Scientist: The target is the divalent-cation tolerance protein CutA from an Alphaproteobacteria bacterium, and the binder is a nanobody.

Target: MQTLLVYATFENEEQAGKIARILLEKRLIACANIFPPHQSLYEWQGEIKNEKETAALFKTTSENFEALRETILKHHSYECPCIMAWGIQHGHPPFLQWIKEQTDIEK

Starting design: QVQLQESGGGLVQAGGSLRLSCAASGRTDDILIMGWFRKAPGKEREFVAAILWYGSSTYYADSVKGRFAFSRDNAKNTVYLQMNSLKPEDTAVYYCVANERLPRSGFKPEDIEYWGQGTQVTVSS

Predicted starting complex, target first:
């Protein structure tokens, strides 16, 4: 069981909050950090686009990632939202254990 | 609403095998986990096995580990429980179960959102 830090972006804070609540209610994440809107820069059709987005970090486990990803996709406004994850290499042991306890279905 | 339909129960001699099936229908797109519970006469419903709908994680009660194997066919919204090396102690009504949220630790009957009607498995000596 690997603990994960999941990064995802959303159209706005309202969407990020709604989706984070759904993920918590389904016990797919232990917690969410939702950040203030940020500037998103990217190239599209020869132009640099500048959009406002909201990012969130979710803490969960590797077993839950596919269910988390599918749940985000069901509620997300974008066709191809940013959803990426890192394995947590080092962390405060009681906090890492708490993540597992909030999301683990095995006793 | 989610409806769960079990099949594959029956009478078998000790040491034999059965394969249970459970088909999910209705509003199934939010299901995150499916599993099996069983109730023997005079006992509480107990957890047998579960499988995450997404990913490959499976979970088994200690009493069935190594004898039972859980699998799924997502195209048919169906899960299977292959039960091998059956013992008289496995005699019970087997219930298919499903949740739209992951259950709390311990996988208790109180955490289950949807129950099937059950299928009888009888293992004779």

How does it sit?

Colleague: These structures and outcomes are all predicted, so real binding may differ. Residues are numbered sequentially along each chain, without an antibody scheme. The binder's CDR1 reaches target K26, L28 and K74, while CDR2 lies against the helix carrying E63, E66, A67 and E70. CDR3 runs along target E25 to L28. All three loops touch I105 in the target's tail.

Scientist: The first step is L52R/L102G/R104G. Binder L52 in CDR2 rests on target E63 and I105. In CDR3, L102 contacts target K26, R27, L28 and I105, and R104 sits beside the like-charged R27. What happens?

Colleague: The prediction is essentially unchanged, so the start remains the baseline. R52 gains a salt bridge to target D104 and hydrogen bonds to N64 and T103. G102 keeps only a backbone bond to K26, and G104 makes little contact. New polar bonds may offset lost packing.

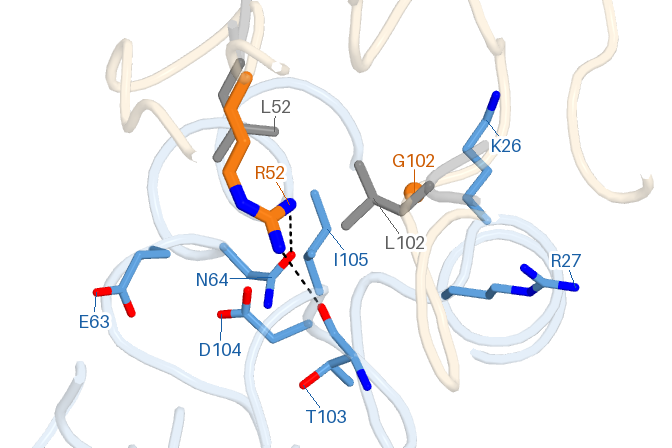
L102G and L52R near target K26, R27, E63, N64 and D104, with old side chains gray, new ones orange and target residues blue. Each close-up shows one of several predicted models, with close polar atoms joined by dashes; only those that persist from model to model count as bonds in the text.

Scientist: What about Y59N/R101D/P103I? Binder Y59 lies on target I105 and E106, R101 touches K26 and bonds to E25's backbone, and P103's backbone bonds to R27.

Colleague: That gives a large predicted loss, with no reliable pose. Aspartate near target E25 may be repelled, and removing the tyrosine and proline could cost packing and loop rigidity.

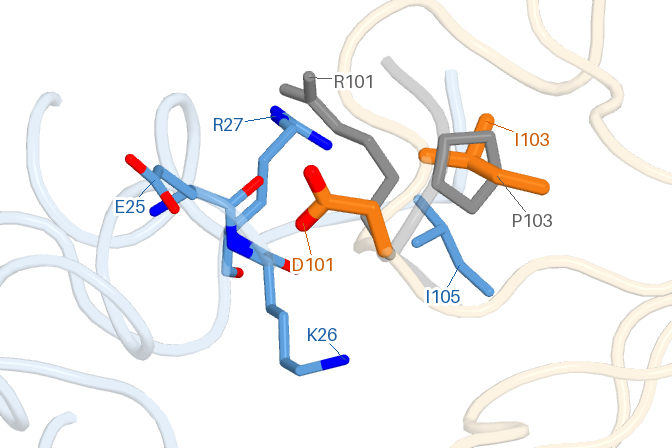
P103I and R101D laid onto the earlier pose, near target E25, K26, R27 and I105.

Scientist: And L52F/G55H/L102F? Both binder leucines touch target I105, while G55 grazes E66.

Colleague: The predicted loss is large, and the binder has no dependable placement. Each swap adds a ring, so crowding is plausible, though I can't say where.

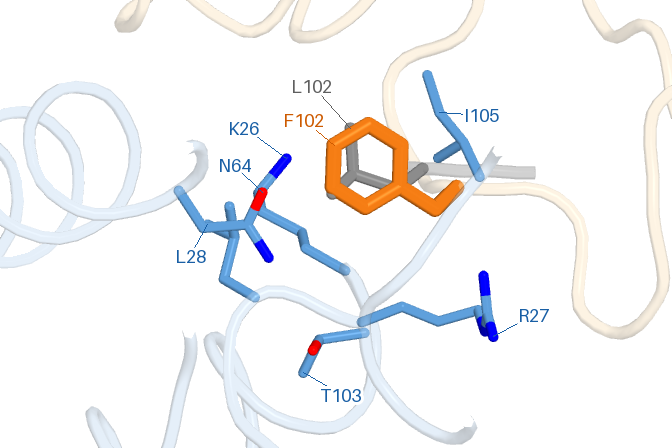
L102F laid onto the earlier pose, near target K26, R27, L28 and I105.

Scientist: Next is D30L/Y54V. Binder D30 forms a salt bridge with target K74, and Y54 covers E66, A67 and E70.

Colleague: A large predicted loss follows, leaving the pose uncertain. Leucine cannot pair with lysine's charge, and valine probably covers less of the helix than tyrosine does.

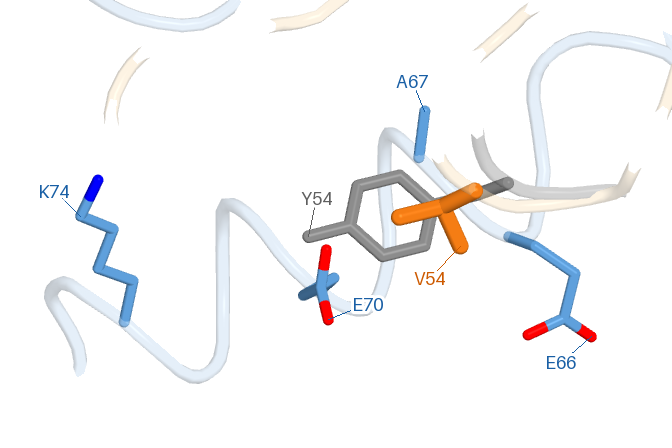
Y54V beside target E66, A67, E70 and K74.

Scientist: How does D29W/I33M fare? In CDR1, D29's backbone bonds to target K74, and I33 rests against I105.

Colleague: It brings a large predicted loss and no trustworthy pose. Tryptophan's bulk could distort the loop, or flexible methionine could fit target I105 less snugly than branched isoleucine.

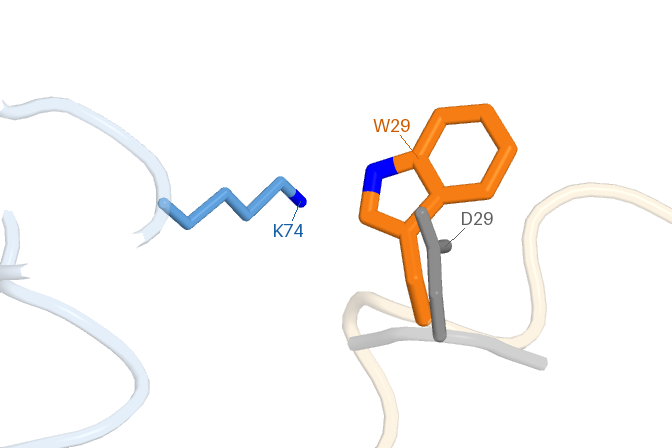
D29W beside target K74.

Scientist: Now L52R/G106R. Binder L52 still sits on target E63 and I105, and G106 in CDR3 only brushes I105 and K107.

Colleague: This is a predicted gain, and both swaps enter the baseline. R52 retains the packing, forms a salt bridge with target E63 and hydrogen-bonds to N64. R106 has little contact. Arginine's long stem and charged tip seem suited to this partly oily, partly acidic patch, though L52R is not tested alone.

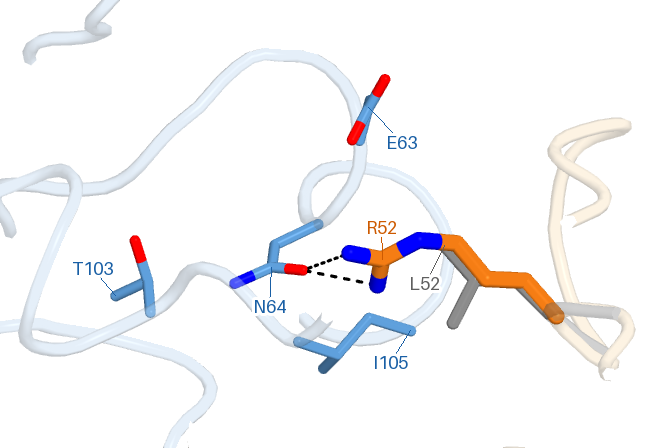
L52R among target E63, N64, T103 and I105.

Scientist: From there, what does Y54K/S57H/R101D do? Binder Y54 lies along target E66, A67 and E70, S57 skims E63, and R101 leans on K26.

Colleague: No convincing pose emerges, and the predicted loss is large. Lysine might seem a match for those glutamates, but it lacks tyrosine's flat face. R101D also recurs from an earlier loss, so the cause is ambiguous.

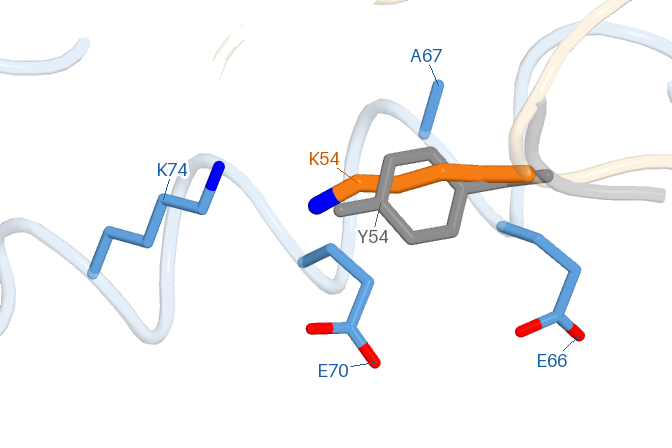
Y54K laid onto the earlier pose, near target E66, A67, E70 and K74.

Scientist: Consider L102N/R104V/F107L, all in CDR3. L102 bonds to target K26's backbone and packs against R27, L28 and I105. R104 now hardly touches R27 or D104, and F107 contacts I105.

Colleague: The result is a predicted gain, and all three join the baseline. N102 keeps the K26 bond and adds hydrogen bonds to target R27, N64 and T103. V104 packs against R27, while L107 largely leaves the interface. Binder R106 now pairs backbones with target I105, although Y59 loses a bond to E63. Asparagine's amide both donates and accepts hydrogen bonds, which may suit this polar junction, and valine removes a positive charge near R27.

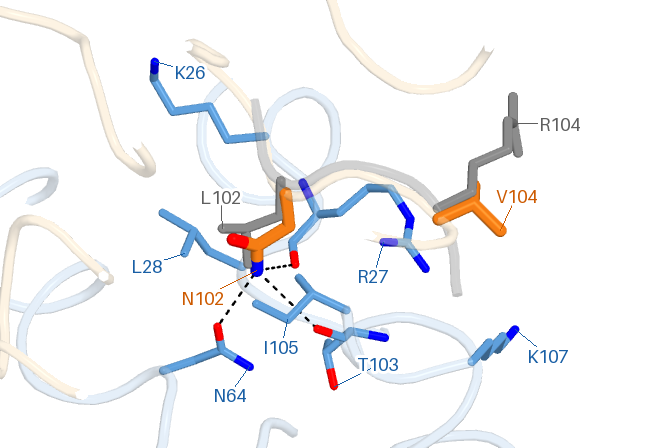
L102N and R104V near target K26, R27, N64, T103 and I105.

Scientist: What of I33E/E100Q/R101E? Binder I33 contacts target I105, E100's backbone bonds to K26, and R101 rests against K26.

Colleague: Here the predicted loss is large, without a settled pose. A charge against hydrophobic target I105 is probably costly, as may be another acid near E25.

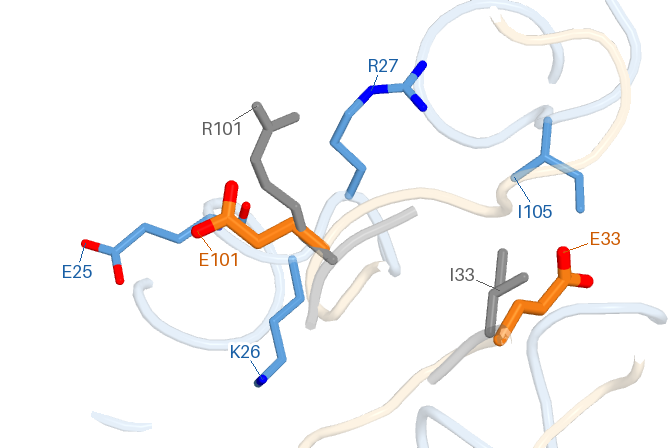
R101E and I33E laid onto the earlier pose, near target E25, K26, R27 and I105.

Scientist: Then P103Q/R106W. Both binder residues pack against target I105, with P103's backbone bonding to R27 and R106's to I105.

Colleague: They produce a large predicted loss. Both replacements make only glancing contact, and binder V104 slips off target R27, although N102 picks up L28. The loop probably loses the shape that aligns its backbone bonds.

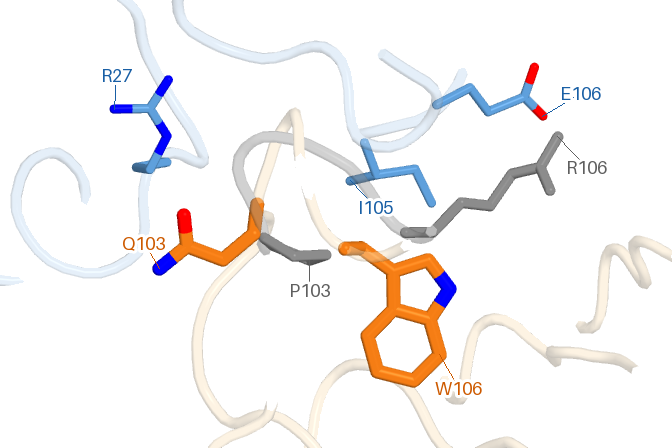
P103Q and R106W near target R27, I105 and E106.

Scientist: How about D30Y/Y59K/S105R? Binder D30 now only grazes target K26 and K74, Y59 covers I105 and E106, and S105 touches K107 and bonds to its backbone.

Colleague: Expect a large predicted loss, with the placement unresolved. Arginine could be repelled by target K107, and lysine may be a poor substitute for the ring over I105.

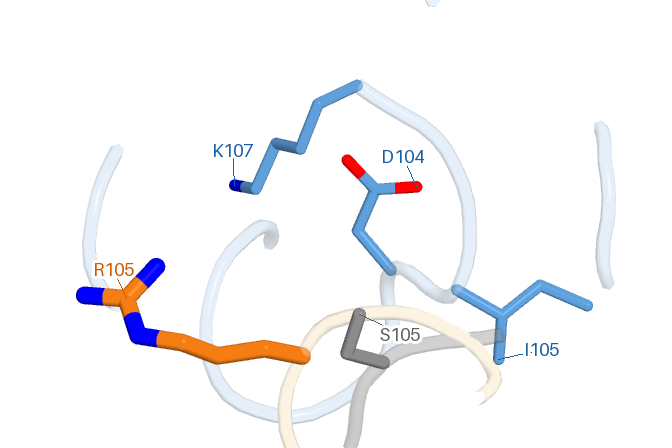
S105R near target D104, I105 and K107.

Scientist: And N102S/P103L? Binder N102 links target K26, R27, N64 and T103, while P103 contacts R27 and I105.

Colleague: That step is a large predicted loss. S102 keeps only the K26 and N64 bonds, and L103 scarcely touches the target. Binder R52 and Y59 come off I105, and S105 loses its K107 bond. New salt bridges, from binder D30 to target K26 and binder R52 to target D104, apparently cannot compensate.

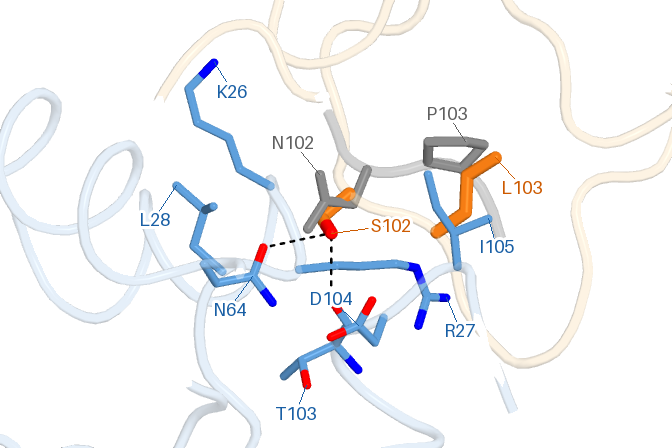
N102S and P103L near target K26, R27, N64, T103 and I105.

Scientist: What comes of I33V/Y59R? Both binder residues press on target I105, and Y59 also touches E106.

Colleague: A large predicted loss comes of it. R59 forms a salt bridge with target E106 but leaves I105, which the shorter V33 hardly reaches. Binder P103, S105 and R106 also lose hydrogen bonds. Packing around I105 may be what holds the tail in place for CDR3.

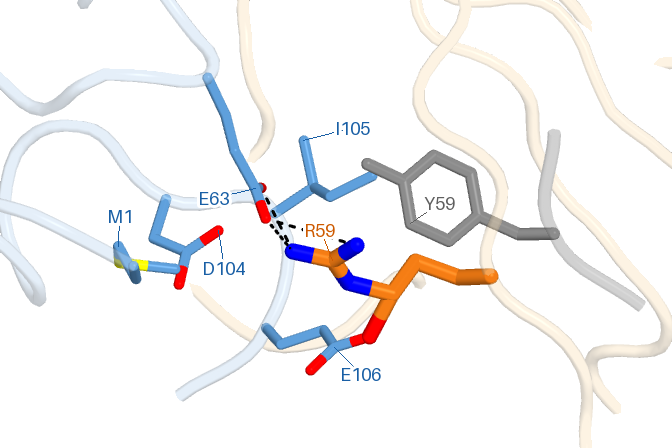
Y59R near target E63, D104, I105 and E106.

Scientist: Next, I33L/N102Q/V104E. Binder I33 meets target I105, N102 bonds to K26, R27, N64 and T103, and V104 lies against R27.

Colleague: The pose becomes unreliable, with a large predicted loss. Glutamine may overshoot asparagine's partners, and leucine branches differently from isoleucine. Any attraction between the new glutamate and target R27 seems insufficient.

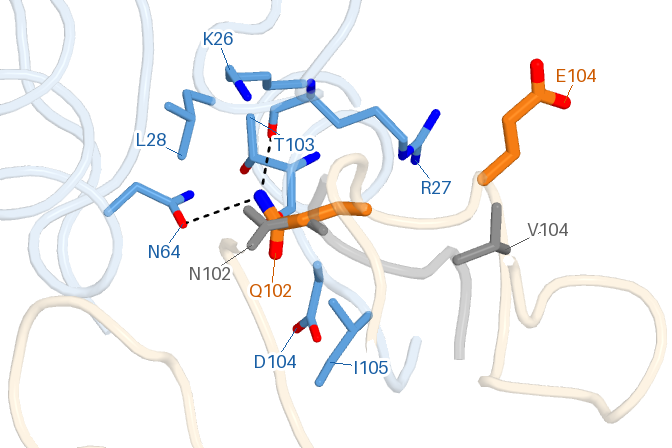
N102Q and V104E near target K26, R27, N64, T103 and D104.

Scientist: What about Y54F/P103L/P109A? Binder Y54 covers target E66, A67 and E70, P103 contacts R27 and I105, and P109 has no lasting contact.

Colleague: The step ends in a large predicted loss. F54 keeps the helix contacts, L103 packs and pairs backbones with target I105, and A109 stays clear. Binder R52 and Y59 gain polar contacts, but I33 and N102 lose their packing on I105, and N102 loses a bond to R27. Replacing two prolines may loosen CDR3.

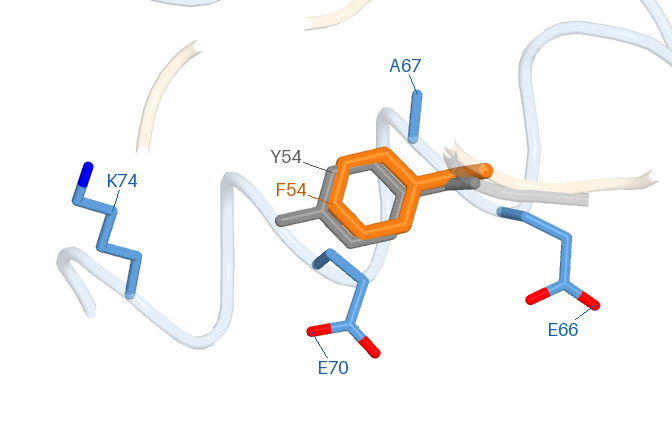
Y54F beside target E66, A67, E70 and K74.

Scientist: Take R52N/N102L/R106G. Binder R52 bonds to target E63 and N64, N102 to K26, R27, N64 and T103, and R106 to I105's backbone.

Colleague: It shows a large predicted loss and no credible pose. L102 and G106 both occur in the starting design, so neither rules out a pose by itself. Undoing them while also removing the salt bridge to target E63 probably strips away too much.

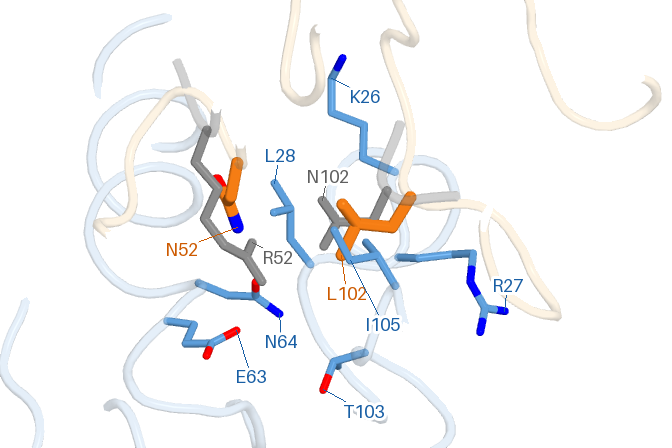
N102L and R52N near target K26, R27, E63, N64 and I105.

Scientist: And R52K/N102D? Binder R52 pairs with target E63, and both it and N102 bond to N64 and touch I105.

Colleague: Despite the similar side chains, the predicted loss is large and the pose indeterminate. Lysine lacks arginine's broad hydrogen-bonding tip, and aspartate cannot donate to backbone carbonyls as asparagine can. Either could break the network.

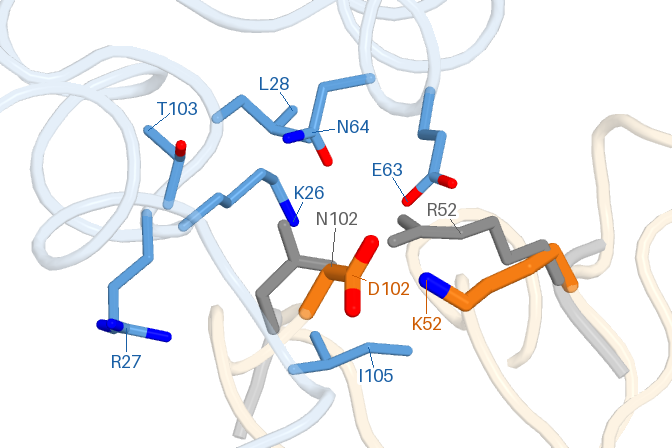
N102D and R52K laid onto the earlier pose, near target R27, E63, N64 and T103.

Scientist: How does R52D/R101E turn out? Binder R52 contacts target E63, N64 and I105, while R101 lies on K26.

Colleague: Reversing both charges yields a large predicted loss, with no firm placement. The new acids would sit near target E63 and E25, so repulsion is a likely cause.

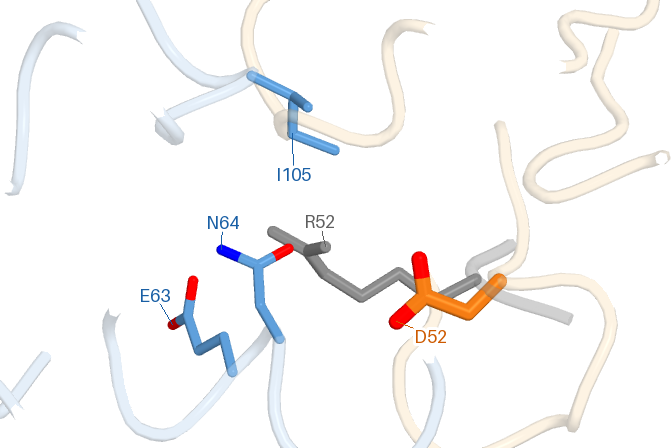
R52D laid onto the earlier pose, near target E63, N64 and I105.

Scientist: What does L32F/S105G give? Binder L32 nestles against target K26 and L28, and S105 touches K107 and bonds to its backbone.

Colleague: It gives a large predicted loss, and no pose is well supported. Phenylalanine may be too bulky there, while glycine removes serine's hydroxyl and makes CDR3 more flexible.

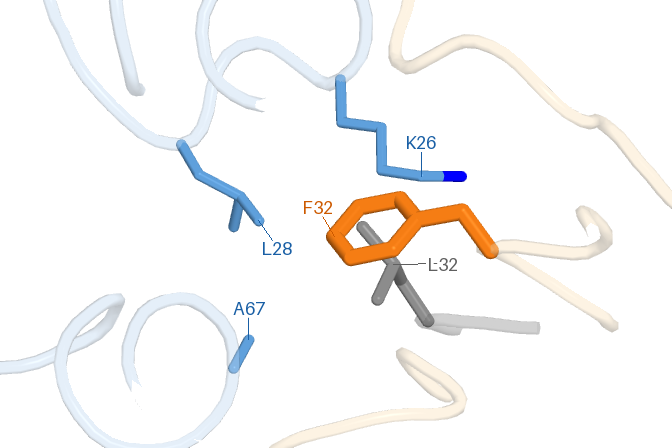
L32F near target K26, L28 and A67.

Scientist: So which design is best overall?

Colleague: The baseline carrying L52R/L102N/R104V/G106R/F107L. It is a large predicted gain over the start, with moderate confidence in its interface.

Final design: QVQLQESGGGLVQAGGSLRLSCAASGRTDDILIMGWFRKAPGKEREFVAAIRWYGSSTYYADSVKGRFAFSRDNAKNTVYLQMNSLKPEDTAVYYCVANERNPVSRLKPEDIEYWGQGTQVTVSS

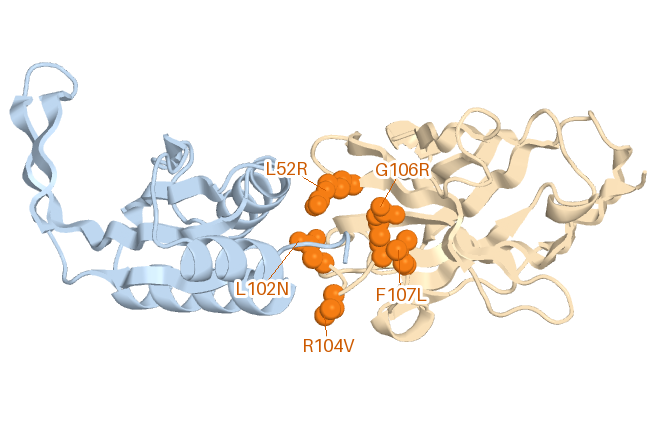
The final complex, with the target pale blue, the binder pale orange and side chains that differ from the start as orange spheres.

Scientist: What does this target want from a binder?

Colleague: Every step combines swaps, so individual preferences are inferences. The predictions favor enclosing target I105 with a branched hydrophobic residue at binder position 33, an aromatic at 59 and proline at 103. They favor arginine at 52 for target E63 and N64, and asparagine at 102 to link K26, R27, N64 and T103. Leucine at binder 32 suits target K26 and L28, a ring at 54 covers the helix around A67, and valine at 104 fits against R27. Binder S105 and R106 hold the backbone of the target's tail.

The predictions disfavor acids at binder 33, 52 and 101, added rings at 32 and 102, and replacing proline 103. They also argue against trading the packing around target I105 for a new salt bridge.